# Supplementary Note: Residue-level determinants of a helical minibinder interface on 3-mercaptopyruvate sulfurtransferase

A single leucine gave this site its character. It lay on a target helix whose other residues facing the binder were alanines, glutamates and arginines, so it was the one large greasy side chain that helix offered. The helix ended in a glycine, and an isoleucine and an aspartate followed in the loop beyond. The target was a bacterial 3-mercaptopyruvate sulfurtransferase, an enzyme that moves sulfur from 3-mercaptopyruvate to an acceptor.

Target sequence: MPYAKPDALVSTAWLADHLDAPDVRVVDASWFFPQEGRDPRAEHAKLRIPGAVFFDIDEIADTTSHLPHMLPAPEKFSSRVRRLGLGDGVKIVVYDAIGLRSAARAWWMFRVFGHDDVAVLDGGLPKWLAEGRPVVEERPEPPRERHFTARVNNLLVKDRHQVARATGDGRTQLVDMRPADRFRGEAPEPRPGVRAGHVPGALNLPYTDLLDPMSGTVLDAERLEARILAAGIDPSKPVIAMCGSGVTAGMLALAMYLLGKRDVPVYDGSWADWGSDESLPIER

Starting binder, a helical minibinder of 92 residues: MEEFKKKLRDALIETSHAIKEAKGDEELEKKLKALLEALAEVYIKVLKAEREDLENEVSEIFDEYFPDELFDLLDLISGGFFEGFRRRRRRR

The leucine is Leu229 of the target, the glycine Gly232, and the loop residues Ile233 and Asp234. Two binder helices met this surface. On helix 1, Leu12 and Ile13 packed against Leu229, Ser16 lay on Gly232, His17 hydrogen-bonded to Asp234, and Lys20 reached Gln173. Arg9 paired with Glu225. On helix 2, Ala40, Tyr43 and Leu47 lined up along target residues Ala230, Ala226 and Glu222.

Structures and binding outcomes alike were computed, the second inferred from the first; neither was measured. Each step below was compared with the reference, meaning the best design so far.

## 1. p.Tyr43Val

The first substitution was p.Tyr43Val, on binder helix 2. It yielded a binder predicted to grip the target far less firmly than the reference, which was kept. Tyr43 had packed on target Ala226. With valine, the predicted complex was too uncertain for contacts to be read. Valine has neither the aromatic ring nor the hydroxyl of tyrosine, and the lost surface probably left Ala226 poorly covered.

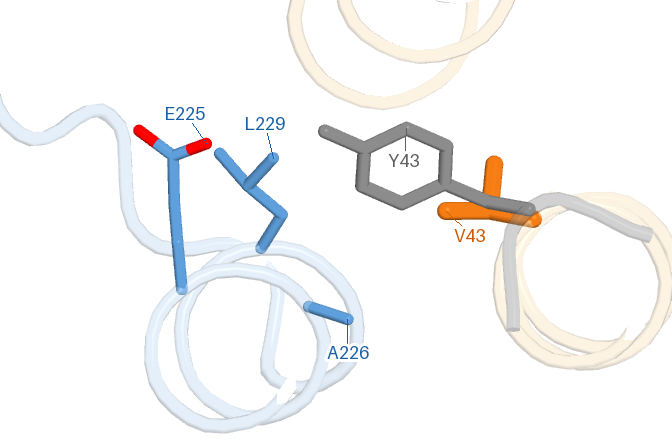
Close-up of p.Tyr43Val laid onto the earlier design's pose, with the old side chain in gray, the new one in orange and target residues Glu225, Ala226 and Leu229 in blue. In every panel, a dashed line is a polar contact in that particular model; the discussion ignores those that don't recur across predictions.

## 2. p.His17Tyr

This step carried p.His17Tyr, on binder helix 1. The variant's predicted affinity probably sank well below that of the reference, which stayed unchanged. His17 had hydrogen-bonded to target Asp234, in the loop after the helix. No dependable placement was predicted for the tyrosine variant. Tyrosine is also polar, so its greater bulk is the likelier difficulty, though this is only an inference.

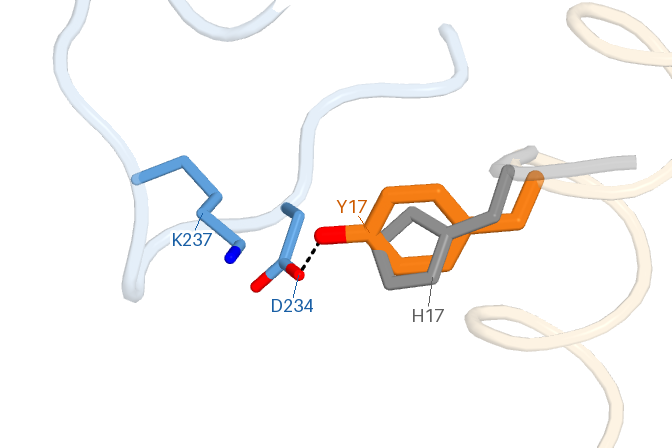
Close-up of p.His17Tyr with target residues Asp234 and Lys237.

## 3. p.Tyr43Ile

Here the substitution was p.Tyr43Ile, at the position already tried as valine. For this variant, predicted affinity for the target fell far below the reference, and the substitution was not carried forward. The packing of Tyr43 on target Ala226 was again replaced by an unsettled prediction. Isoleucine is larger than valine but still lacks a ring and a hydroxyl, so greasiness alone was apparently not enough here.

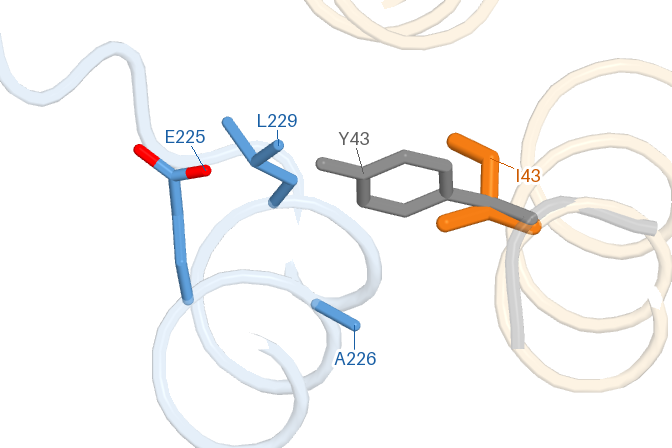
Close-up of p.Tyr43Ile laid onto the earlier design's pose, with target residues Glu225, Ala226 and Leu229.

## 4. p.Lys20His

The substitution p.Lys20His lay near the end of binder helix 1. It yielded a binder predicted to grip the target less firmly than the reference, a plain loss rather than a large one, and lysine was retained. Lys20 had hydrogen-bonded to target Gln173, away from the main helix. The histidine variant gave no interface clear enough to interpret. Histidine is shorter than lysine and may not have reached as far.

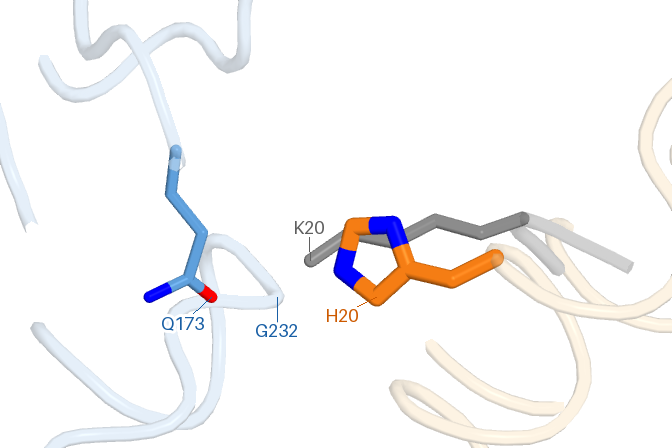
Close-up of p.Lys20His with target residues Gln173 and Gly232.

## 5. p.Ile13Asp

This step placed an acid on binder helix 1 through p.Ile13Asp. The variant's predicted affinity probably dropped far below that of the reference, which remained in place. Ile13 had packed on target Leu229 and Asp234. With aspartate, the model no longer settled on a trustworthy arrangement. A negative charge suits neither a greasy leucine nor a neighboring aspartate, which probably accounts for the loss.

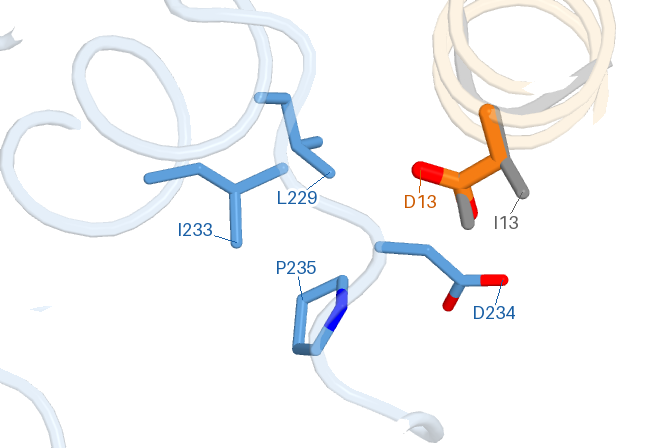
Close-up of p.Ile13Asp laid onto the earlier design's pose, with target residues Leu229, Ile233, Asp234 and Pro235.

## 6. p.Ser16Lys

The substitution was p.Ser16Lys, one helical turn beyond Leu12. For this variant, predicted affinity fell far below the reference, and serine was kept. Ser16 had packed on target Gly232, where the target helix gives way to the loop. The lysine variant had no reliably predicted interface. Lysine is much longer than serine, and a likely reason is that the close approach at this glycine left it too little room.

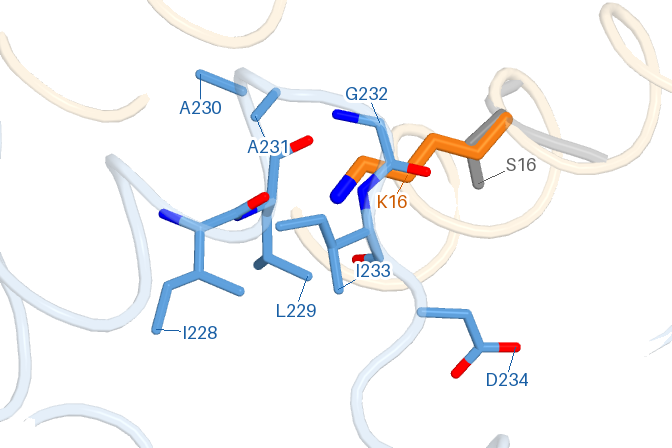
Close-up of p.Ser16Lys laid onto the earlier design's pose, with target residues Ile228, Leu229, Ala230, Ala231, Gly232, Ile233 and Asp234.

## 7. p.Ile44Val

This step shortened a side chain on binder helix 2 through p.Ile44Val. It yielded a binder predicted to grip the target far more firmly than the reference, and it became the new reference. Ile44 had only grazed target Ala226 and Arg227, whereas Val44 packed on Glu222 and Arg223. The whole binder also shifted: Leu12 gained Ala230, and Ile13 gained Gly232 and Ile233, while Arg9 lost its packing and salt bridge with Glu225, and Ser16 its packing on Gly232. The slimmer valine may have allowed a closer fit, but the gain cannot be assigned to any one contact.

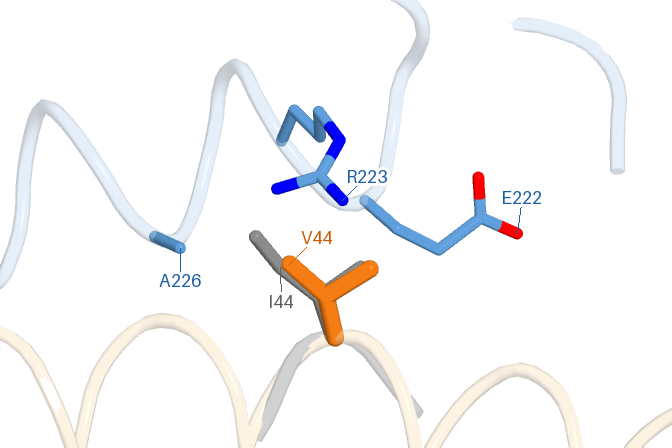
Close-up of p.Ile44Val, the old binder laid onto the new pose, with target residues Glu222, Arg223 and Ala226.

## 8. p.Asp75Asn

The substitution p.Asp75Asn fell on binder helix 4. The variant's predicted affinity probably stayed level with that of the reference, which was left as it was. Neither Asp75 nor Asn75 held a steady contact with the target. Removing one negative charge at this distance apparently mattered little.

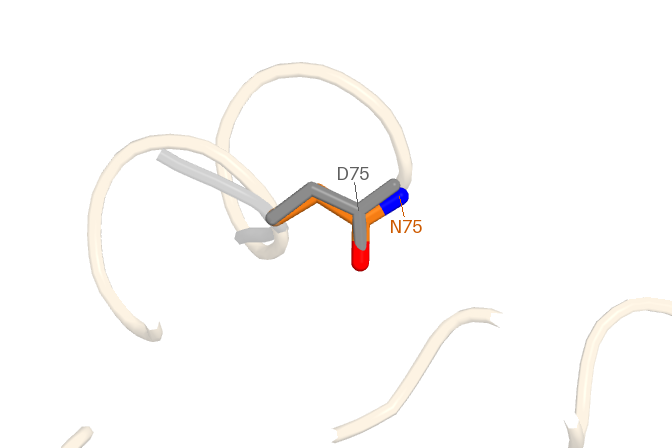
Close-up of p.Asp75Asn, where no target residue is close enough to be drawn.

## 9. p.Ala40Gln

Here a small side chain on binder helix 2 was replaced by a longer polar one, p.Ala40Gln. For this variant, predicted affinity for the target rose above the reference, and glutamine was carried forward. In the shifted pose, Ala40 had made only slight contact with target Ala226. Gln40 packed on both Ala226 and Ala230 and hydrogen-bonded to Arg227. Binder Lys48 also no longer sat close to the like-charged Arg223. Glutamine's added length and polarity probably helped, as it could cover the alanines and still meet the arginine.

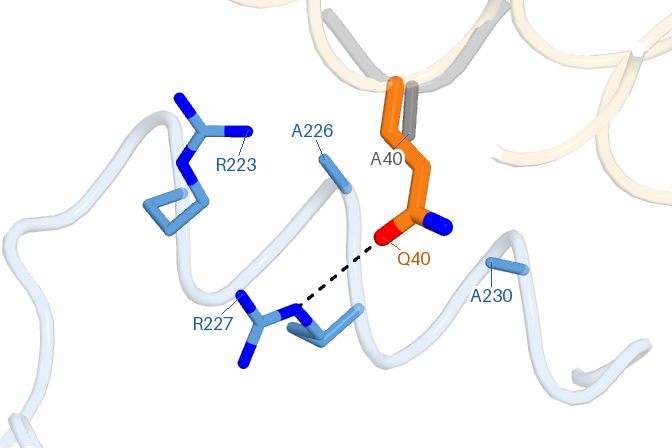
Close-up of p.Ala40Gln with target residues Arg223, Ala226, Arg227 and Ala230.

## 10. p.Leu36Phe

This step introduced p.Leu36Phe, one helical turn before Gln40. It yielded a binder predicted to grip the target far less firmly than the reference, so leucine stayed. Leu36 had packed on target Ala230. The phenylalanine variant produced no pose that could be relied on. Both side chains are greasy, so the wider, rigid ring was probably the problem.

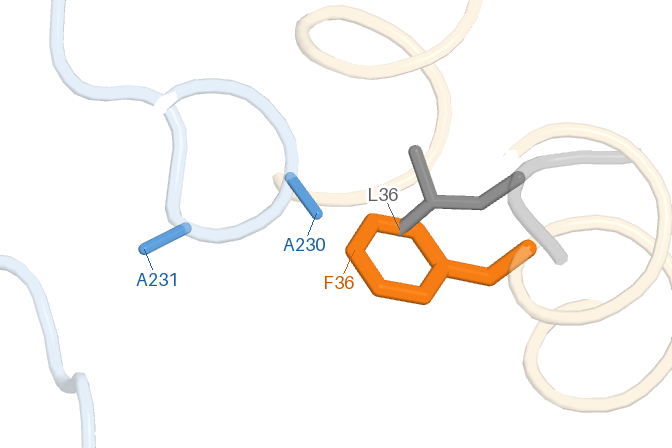
Close-up of p.Leu36Phe with target residues Ala230 and Ala231.

## 11. p.Leu12Ile

The substitution was p.Leu12Ile, at the center of binder helix 1. The variant's predicted affinity probably remained level with that of the reference, and leucine was kept. Ile12 packed on target Leu229 and Ala230 just as Leu12 had. Elsewhere, the hydrogen bond from Gln40 to Arg227 disappeared. The two side chains are alike in size and greasiness, which fits the small effect.

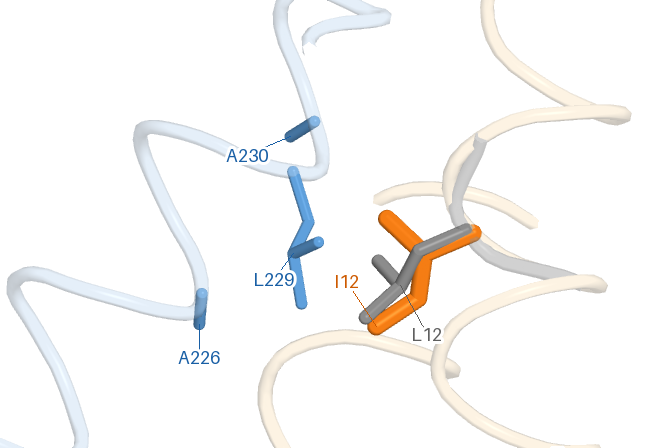
Close-up of p.Leu12Ile with target residues Ala226, Leu229 and Ala230.

## 12. p.Ser16Leu

This step returned to Ser16 with p.Ser16Leu. For this variant, predicted affinity fell far below the reference, which was retained. In the current pose, the side chain of Ser16 hydrogen-bonded to the backbone of target Ala230 and Gly232. With leucine, the predicted interface lost its definition. Leucine is bulkier and cannot form hydrogen bonds through its side chain, so it probably failed this spot on both counts.

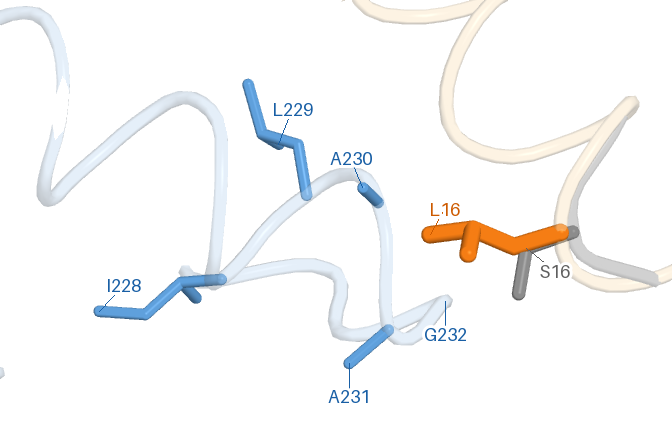
Close-up of p.Ser16Leu laid onto the earlier design's pose, with target residues Ile228, Leu229, Ala230, Ala231 and Gly232.

## 13. p.Ser16Thr

The substitution p.Ser16Thr kept a hydroxyl and added one methyl group. It yielded a binder predicted to grip the target less firmly than the reference, a plain loss, and serine was kept again. Thr16 packed on target Ala230 and Gly232, but the hydrogen bonds of Ser16 to their backbone were gone. Ile13 lost its packing on Gly232 and Ile233, and His17 its packing on Gly232. Even one extra methyl group was probably too much at this close contact.

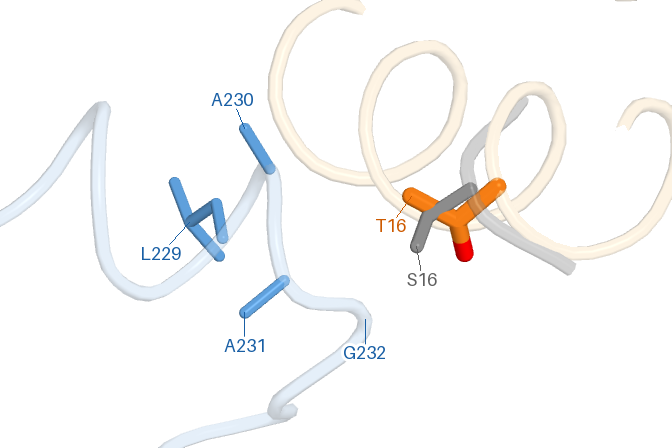
Close-up of p.Ser16Thr with target residues Leu229, Ala230, Ala231 and Gly232.

## 14. p.Lys48His

Here the change was p.Lys48His, near the end of binder helix 2. The variant's predicted affinity probably stayed about level with that of the reference, and lysine remained. Lys48 had formed a salt bridge with target Asp220 and packed on Glu222. His48 gave up the salt bridge but still packed on Glu222 and hydrogen-bonded to it. One polar contact seems to have made up for the other.

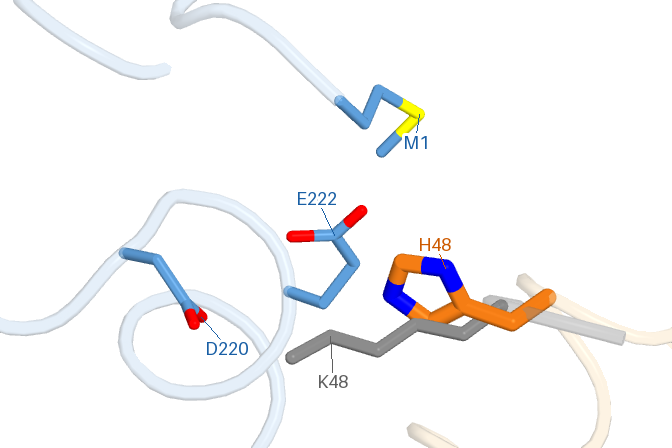
Close-up of p.Lys48His with target residues Met1, Asp220 and Glu222.

## 15. p.Leu12Tyr

This step placed an aromatic residue on binder helix 1 through p.Leu12Tyr. For this variant, predicted affinity for the target dropped far below the reference, and Leu12 was retained. The packing of Leu12 on target Leu229 and Ala230 gave way to a prediction too vague to describe. Isoleucine had been tolerated here, so the larger size of tyrosine, its polar hydroxyl, or both probably caused the loss.

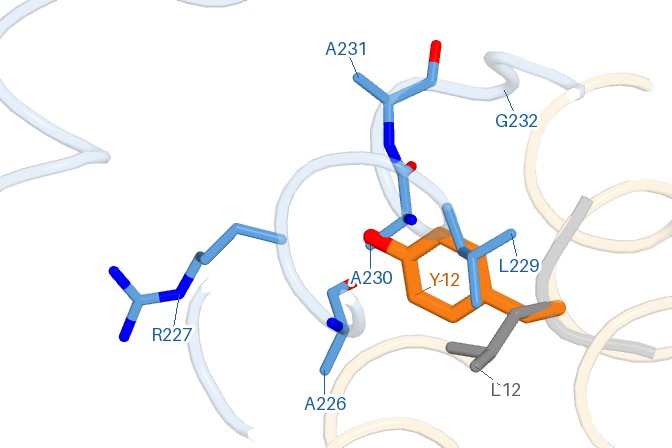
Close-up of p.Leu12Tyr laid onto the earlier design's pose, with target residues Ala226, Arg227, Leu229, Ala230, Ala231 and Gly232.

## 16. p.Arg51Glu

The substitution p.Arg51Glu reversed a charge on binder helix 3. It yielded a binder predicted to grip the target more firmly than the reference, and glutamate was carried forward. Neither Arg51 nor Glu51 held a steady contact with the target, so the contacts do not explain the gain.

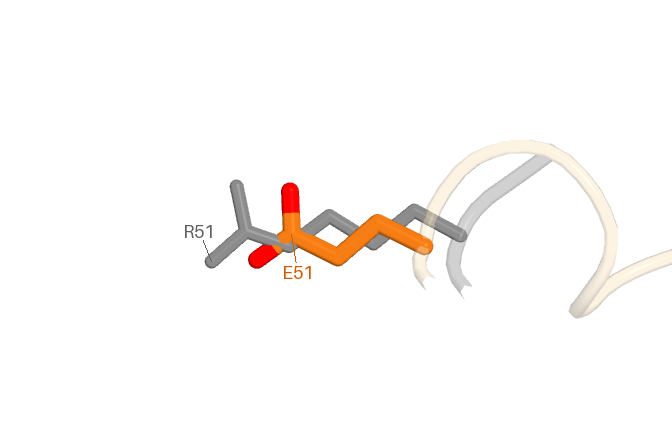
Close-up of p.Arg51Glu, where no target residue is close enough to be drawn.

## Final design

The overall best design was the one reached at this last step. It combined p.Ile44Val, p.Ala40Gln and p.Arg51Glu, and was predicted to bind far better than the starting binder.

Final binder: MEEFKKKLRDALIETSHAIKEAKGDEELEKKLKALLEALQEVYVKVLKAEEEDLENEVSEIFDEYFPDELFDLLDLISGGFFEGFRRRRRRR

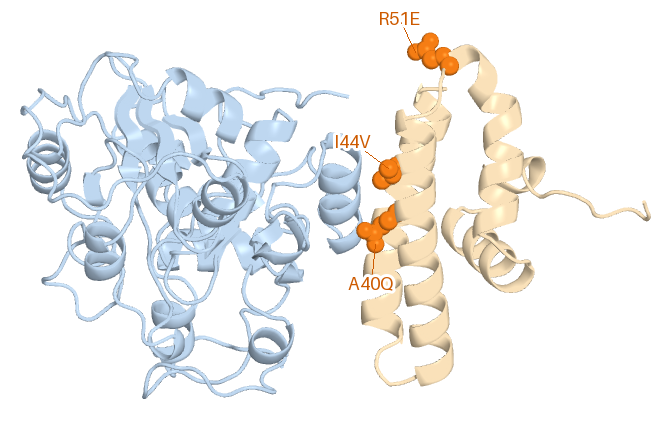
The whole final complex, with the target in pale blue, the binder in pale orange and the side chains that differ from the start shown as orange spheres.

## What this target wants from a binder

The predictions favored two binder helices laid against the target helix from Glu222 to Ala231 and the loop just after it. On helix 1, positions 12 and 13 carried the greasy core over Leu229. Position 12 accepted leucine or isoleucine but not tyrosine. Position 13 held isoleucine, which also met Gly232, Ile233 and Asp234; aspartate there was strongly disfavored.

Position 16 called for serine, small and able to hydrogen-bond to the backbone of Ala230 and Gly232. Lysine, leucine and even threonine were all predicted to be worse. At position 17, histidine was favored over tyrosine beside the Gly232 to Asp234 stretch, and at position 20 lysine was favored over histidine.

On helix 2, position 36 favored leucine over phenylalanine against Ala230. Position 40 favored glutamine, which covered Ala226 and Ala230 and met Arg227, although that hydrogen bond could vanish without a clear predicted cost. Position 43 favored tyrosine, which in the final model packed on Glu225, Ala226 and Leu229 and hydrogen-bonded to Glu225; valine and isoleucine were poor substitutes. Position 44 favored valine over isoleucine, with the caution that the whole pose moved. Position 48 accepted lysine or histidine near the acidic Asp220 and Glu222.

What the predictions advise against is added bulk where the helices run close, at positions 16 and 36, and a negative charge over Leu229. Away from the interface, the change at position 75 was neutral and the one at position 51 helpful for reasons the contacts do not show, so neither supports a general rule.